The target is a YokU family protein from Bacillaceae.

Target sequence: MECLWCEEEGAETFLNTVYWELPDGSRSIELKNVPSVKCRACGVDYQEEDIIEKIETQLLLVETKQLPSSVNYEDFIKMPRCLKKNYLK

Starting binder sequence: RRLRIYEKVLSDKELKKKFVKYAKEYNGNNEILRELVEEISGDLPEEVIALLYKKVKRAKEQGIIYSSPVQLLYLAARDYDNQ

The predicted pose of the binder on its target:
Amino acid sequence: MECLWCEEEGAETFLNTVYWELPDGSRSIELKNVPSVKCRACGVDYQEEDIIEKIETQLLLVETKQLPSSVNYEDFIKMPRCLKKNYLK
Amino acid sequence: RRLRIYEKVLSDKELKKKFVKYAKEYNGNNEILRELVEEISGDLPEEVIALLYKKVKRAKEQGIIYSSPVQLLYLAARDYDNQ
Repeated sequence: MECLWCEEEGAETFLNTVYWELPDGSRSIELKNVPSVKCRACGVDYQEEDIIEKIETQLLLVETKQLPSSVNYEDFIKMPRCLKKNYLK
Repeated sequence: RRLRIYEKVLSDKELKKKFVKYAKEYNGNNEILRELVEEISGDLPEEVIALLYKKVKRAKEQGIIYSSPVQLLYLAARDYDNQ
């Protein structure tokens, strides 16, 4: 696939471990097995926009006190959301 | 006045090339991130550059290793948009 950053062919999907800072700046969590892209040509790794949106949305909606310091991406995405705050706007 | 900095970099061919150049050298080396921030300091808003320097300094002090310079940019751009 074409790399988003260098625009050469040779980017491939892979599962990556990334440290993700919480939006409030309080701490980072380790997200394991995040769907990611690695470019063989330039070495950049990144997440596509839809994956970024899923992570950021979940971080806004979960009770962050319940987040472990290290968690698998699929388990993270399935964590229960804070229903009352998330729905009231 | 507030821009989507991450998307701005992705749409700027010359600025993208700088991130690609430093990604090739990075390999978890915090000094490579500092050198990148210095090279782009005239290309992004001063507040974004300040956030980038702050994150690089904190990462060195706390032993945090960003997966790539692109992740550093994203997190700084997010913080900028949230302030």

Every structure and every effect on binding described here is predicted by computation, not measured.

The first step swaps Q62R in helix 4 of the binder, where the glutamine has no steady contact with the target. The swap is predicted to be harmless, with no real gain. The arginine finds no lasting partner either, which probably explains the lack of effect. Only helpful swaps are carried forward, so the starting design remains the parent sequence.

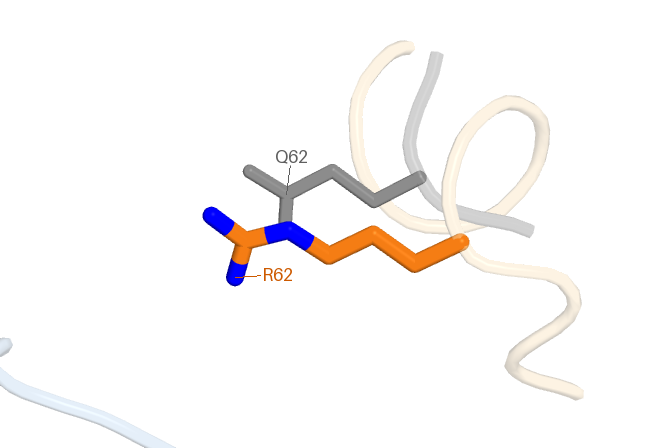
Q62R, with the old side chain in gray and the new one in orange; target residues are blue in these close-ups, but none is near enough to appear here. Here and below, any dashes link polar atoms that lie close in one sampled model; the description keeps to bonds found in a majority of the models.

Next comes D79W in binder helix 5, where the aspartate lies near the like charge of target E21. The predicted effect is negative. Tryptophan removes that repulsion but makes no steady contact, while binder Y66 loses its hydrogen bond to target E21 and binder R78 leaves target P23. The bulky ring may unsettle its neighbors.

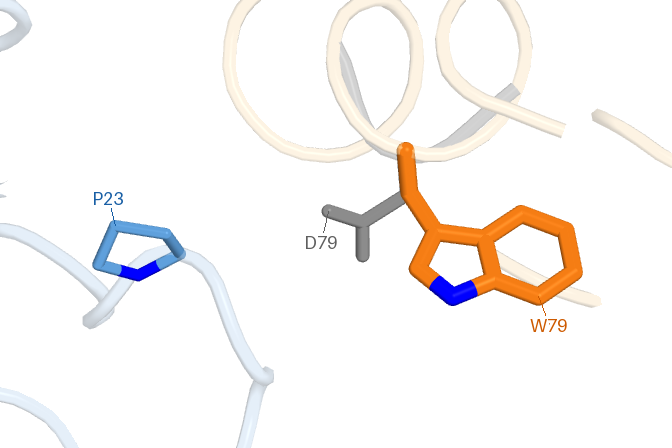
D79W beside target P23.

R78N replaces a helix 5 arginine that hydrogen-bonds to the backbone of target E21 and L22, rests against P23 and forms a salt bridge with E56. This is predicted to be very harmful. Asparagine keeps only a hydrogen bond to target E56, and is probably too short to cover this patch.

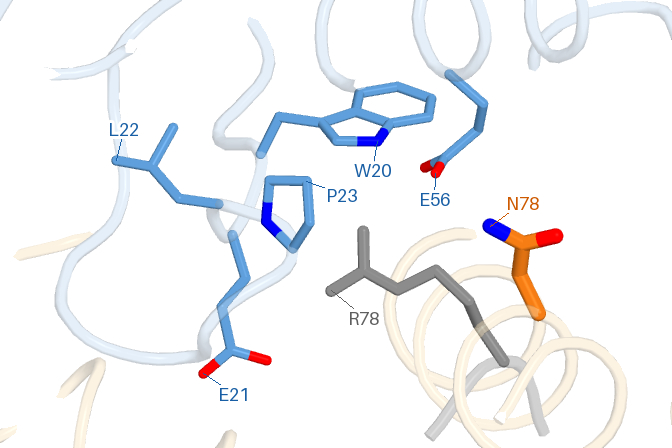
R78N with target W20, E21, L22, P23 and E56.

In binder helix 2, V20T alters a valine lying against target W5, C6 and C42. The predicted effect is neutral. Threonine touches the same residues, suggesting that a small branched shape is enough here, even with a hydroxyl. The parent sequence is unchanged.

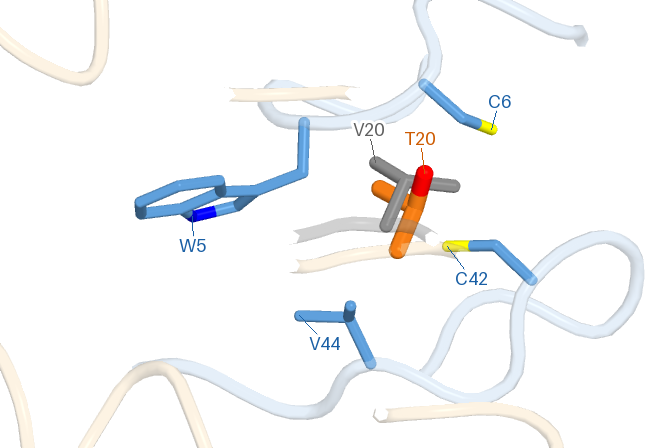
V20T with target W5, C6, C42 and V44.

The next step combines Y6R, K16R, K24R and Q62R. In helix 1, binder Y6 leans on target W5. In helix 2, binder K16 touches target W5, hydrogen-bonds to the L4 backbone and pairs with E7, while binder K24 lies against target C42. Binder Q62 has no steady partner. Together the swaps are predicted to be helpful, and all four enter the parent sequence.

Binder R6 now forms a salt bridge with target E49. Binder R16 keeps the contacts with target W5 and E7 and bonds to the W5 backbone, and binder R24 stays on target C42. Binder R62, idle when introduced alone, now reaches target E21 and the G25 backbone. Arginine's reach and positive charge plausibly suit this acidic surface, but this step cannot divide the credit.

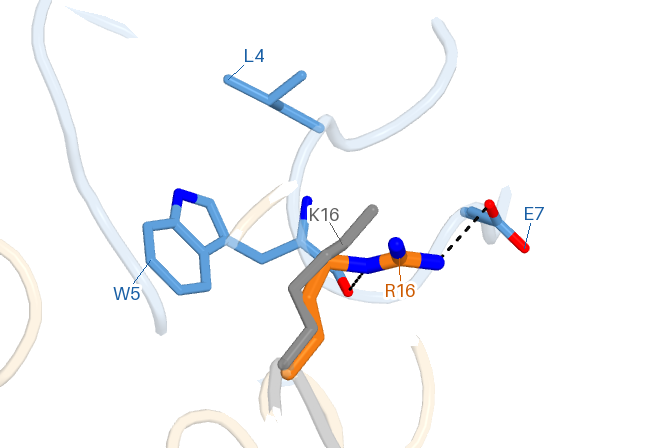
K16R, one of the four swaps, with target L4, W5 and E7.

I64V trims a binder loop residue that rests on target Y19. It is predicted to be harmless but no help, and is not kept. Valine still meets the tyrosine ring, so the extra carbon of isoleucine seems dispensable.

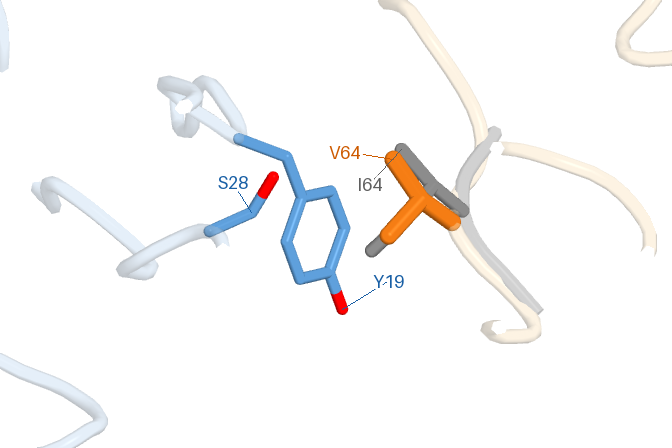
I64V with target Y19 and S28.

R62Q restores the original glutamine in place of the arginine that binds target E21 and the G25 backbone. The predicted effect is strongly negative. Glutamine holds neither contact. R62 therefore appears important in this parent sequence although it added nothing to the starting design, perhaps because the accompanying swaps position it to reach the target.

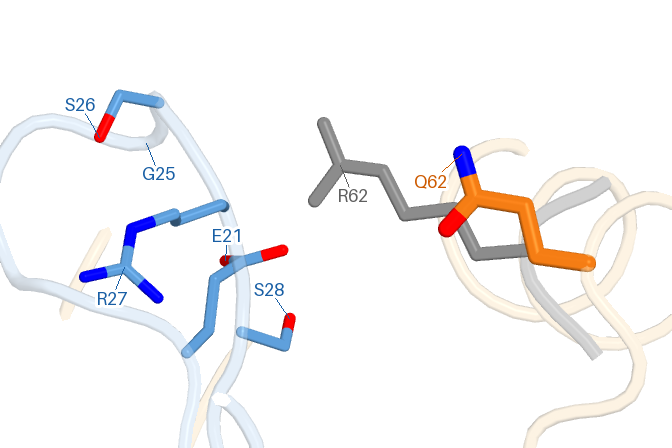
R62Q with target E21, G25, S26, R27 and S28.

Also in helix 4, K55H replaces a lysine that lies against target E21 and forms a salt bridge with it. The predicted effect is positive, and H55 joins the parent sequence. Histidine only grazes E21, so its own contacts do not explain the gain. Elsewhere, binder R4 pairs with target E53, and binder R6 reaches target I52 and E56. Since binder R58 and R62 already serve target E21, the lysine may be expendable, and removing it may let the binder settle toward the target's acidic helix.

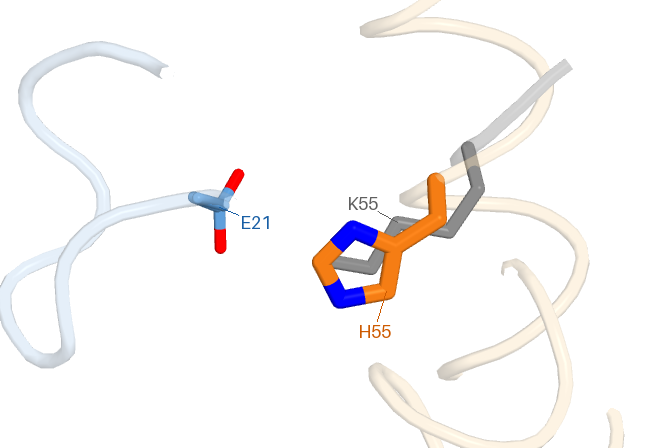
K55H beside target E21.

L10Y changes a helix 1 leucine whose contact is target W5. This swap is predicted to be helpful and is carried forward. Tyrosine spreads over target L4, W5 and E49 and hydrogen-bonds to E49, while binder K13 gains a salt bridge with target E7. A ring tipped with a hydroxyl likely suits this border between nonpolar and acidic surface.

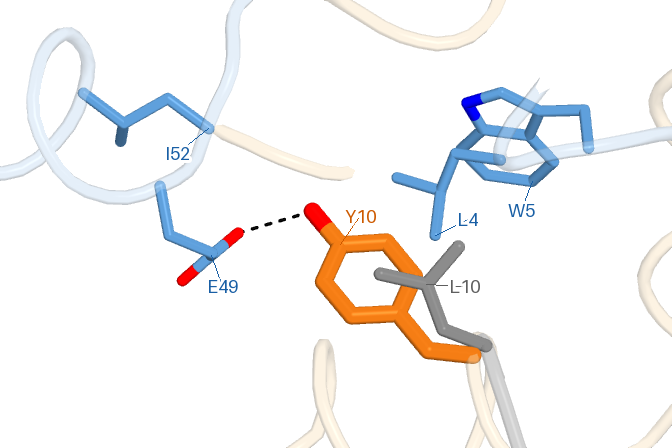
L10Y with target L4, W5, E49 and I52.

R78E reverses the charge of an arginine that, in the current parent sequence, bonds to the backbone and side chain of target E21 and lies against E56. The predicted effect is neutral, so R78 stays. Glutamate still rests against target E56 despite their like charges. Binder H55 gains a hydrogen bond to target E21, and the repulsion between binder D79 and that residue disappears, which may offset the losses. Reach could matter more than charge here, though asparagine was tried in a different parent sequence.

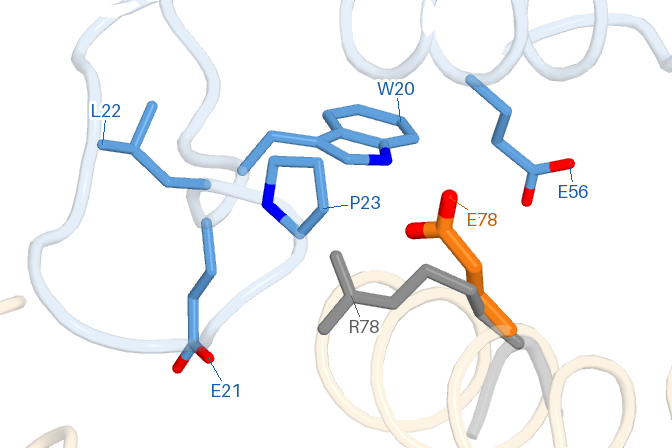
R78E with target W20, E21, L22, P23 and E56.

With R62N, asparagine replaces the binder arginine that holds target E21 and the G25 backbone. The swap is predicted to be harmful. Like glutamine, asparagine makes no steady contact, suggesting that a neutral amide lacks the length and charge needed here.

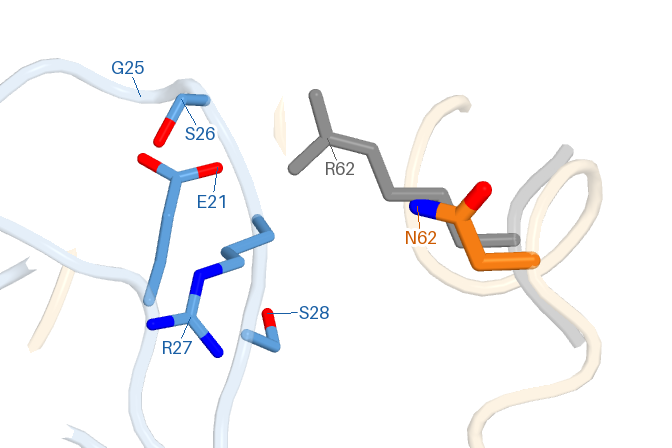
R62N with target E21, G25, S26, R27 and S28.

Y66K alters a binder loop tyrosine that only brushes target Y19. Its predicted effect is strongly negative. Lysine finds no stable partner, binder R4 loses target E53, and binder R6 loses target I52 and E56. The small local contact hardly accounts for this; the tyrosine may instead support the binder's own shape or placement.

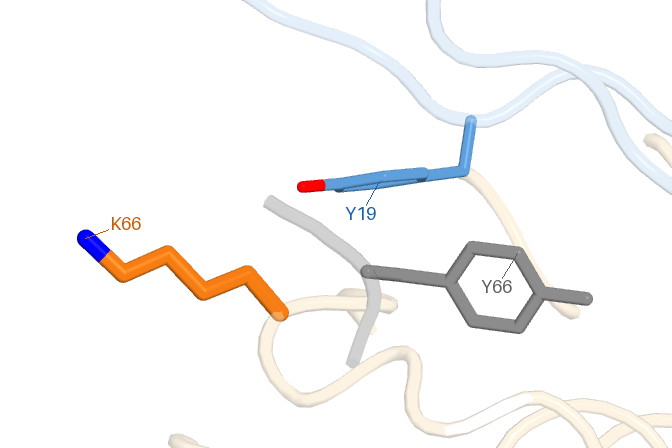
Y66K beside target Y19.

I64E puts an acid in place of the loop isoleucine resting on target Y19. It is predicted to be harmful. Glutamate keeps that contact and even adds a hydrogen bond to target S28. Given that valine was tolerated, the likely cost is placing a negative charge against an aromatic ring on an already acidic surface.

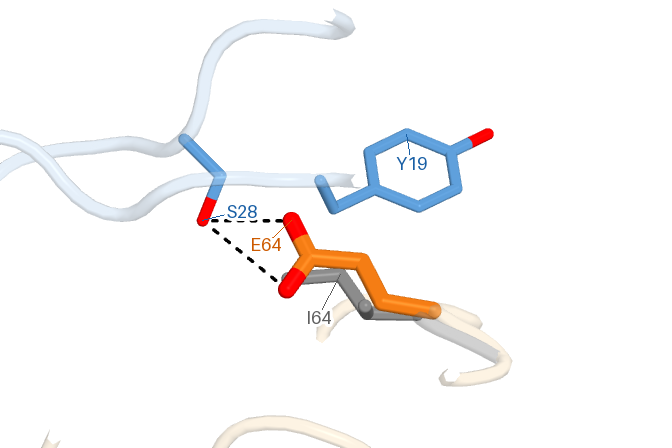
I64E with target Y19 and S28.

R78Y returns to the binder arginine that engages target E21 and E56. The swap is predicted to be harmless, without enough benefit to be kept. Tyrosine gives up E21 but lies against target W20, E56, L59 and L60 and bonds to the E56 backbone. Nonpolar contact seems to compensate for the lost salt bridge, consistent with this position accepting several longer side chains.

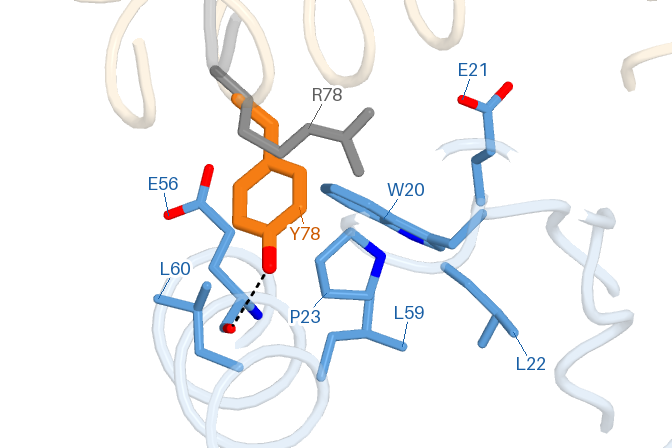
R78Y with target W20, E21, L22, P23, E56, L59 and L60.

In binder helix 2, F19L replaces a phenylalanine set against target W5. This is predicted to be very harmful. Leucine still touches W5, but binder R6, Y10 and R16 lose contacts with target E56, E49 and L4, respectively. The larger, flat ring may be needed to seat the tryptophan and keep the surrounding residues aligned.

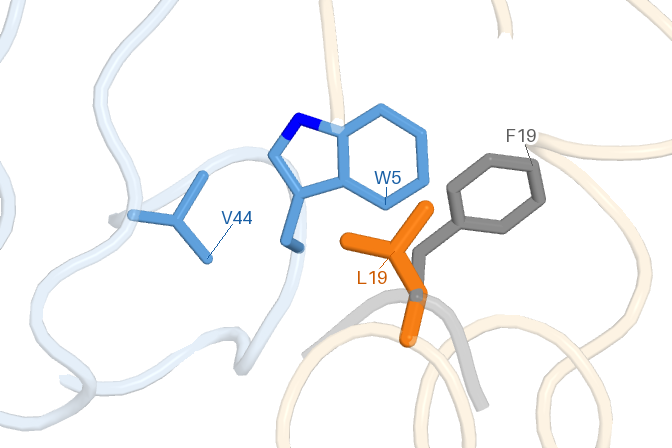
F19L with target W5 and V44.

Y74W enlarges a helix 5 tyrosine that lies against target W20 and I52 and hydrogen-bonds to the Q47 backbone. The predicted effect is strongly negative. Tryptophan touches target W20, I52 and E56 but lacks the bond to Q47. Binder R4 also loses target E53, and binder R6 loses target I52 and E56, so the wider ring may shift the binder against the target helix.

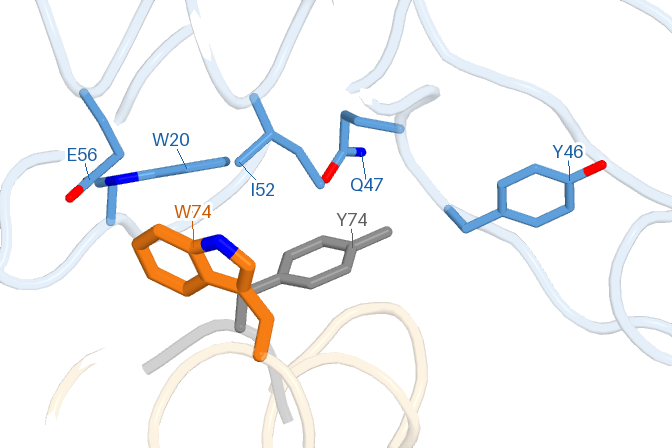
Y74W with target W20, Y46, Q47, I52 and E56.

R16K, S67D, V70F and L75V are made in one step. Binder R16 holds the backbone of target L4 and W5, touches W5 and pairs with E7, and loop residue S67 hydrogen-bonds to target N16 and D45. In helix 5, binder V70 meets target W5 and Y46, and binder L75 meets target E21. The combination is predicted to be very harmful and is not kept.

Binder K16 loses the bond to the target W5 backbone, and binder D67 moves to target V18 and Y19. Binder F70 adds target V44, while binder V75 scarcely reaches target E21. Binder R62 also loses its salt bridge to E21. Repulsion from target D45 or crowding around W5 could contribute, but no single swap can be blamed.

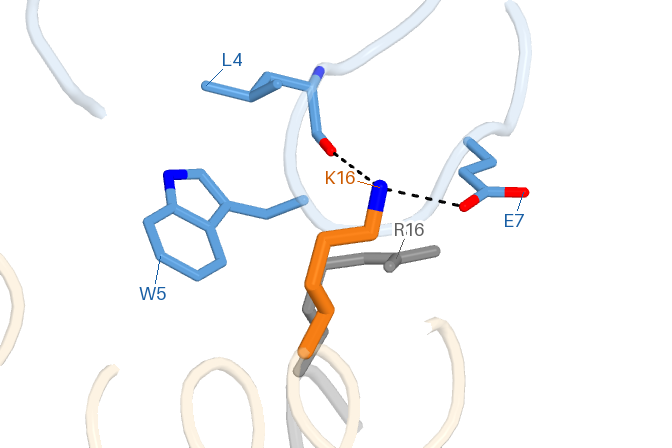
R16K, one of the four swaps, with target L4, W5 and E7.

The best design carries Y6R, L10Y, K16R, K24R, K55H and Q62R. It is predicted to bind far better than the starting design, with a confidently modelled interface.

Final binder sequence: RRLRIREKVYSDKELRKKFVKYAREYNGNNEILRELVEEISGDLPEEVIALLYKHVKRAKERGIIYSSPVQLLYLAARDYDNQ

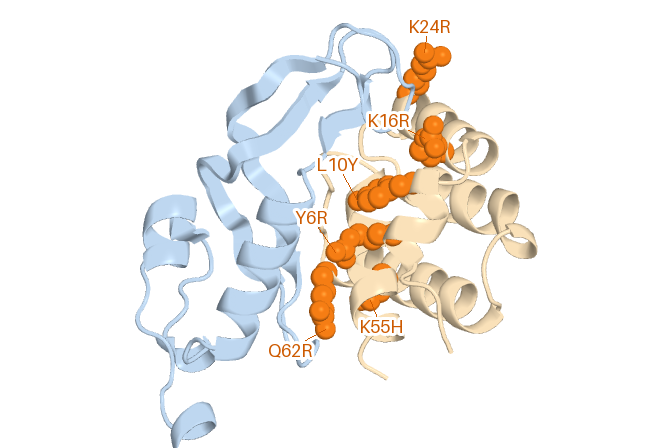
The whole final complex, with the target in pale blue, the binder in pale orange and the side chains that differ from the start as orange spheres.

For this target, the predictions favor a nonpolar cradle around W5, formed by binder V9, Y10, F19, V20, V70 and L73. Binder position 19 does best with its aromatic ring, position 10 with a tyrosine that also reaches target E49, and position 20 accepts valine or threonine. Nearby, they favor tyrosine at binder position 74, against target W20 and I52 and bonded to Q47, and a branched nonpolar residue at position 64, against target Y19.

Around these contacts, the favored designs meet the target's acids with long positive side chains: binder R4 and R6 at target E49, E53 and E56, binder K13 and R16 at target E7, and binder R58 and R62 at target E21. Of these, R62 has the most direct support. More positive charge is not always favored, since histidine does better than lysine at binder position 55, and position 78 tolerates glutamate or tyrosine as well as arginine.

The predictions argue against asparagine at binder position 78, amides at 62, glutamate at 64, leucine at 19 and tryptophan at 74 or 79. They also favor keeping binder Y66 over lysine, even though it contributes little direct contact.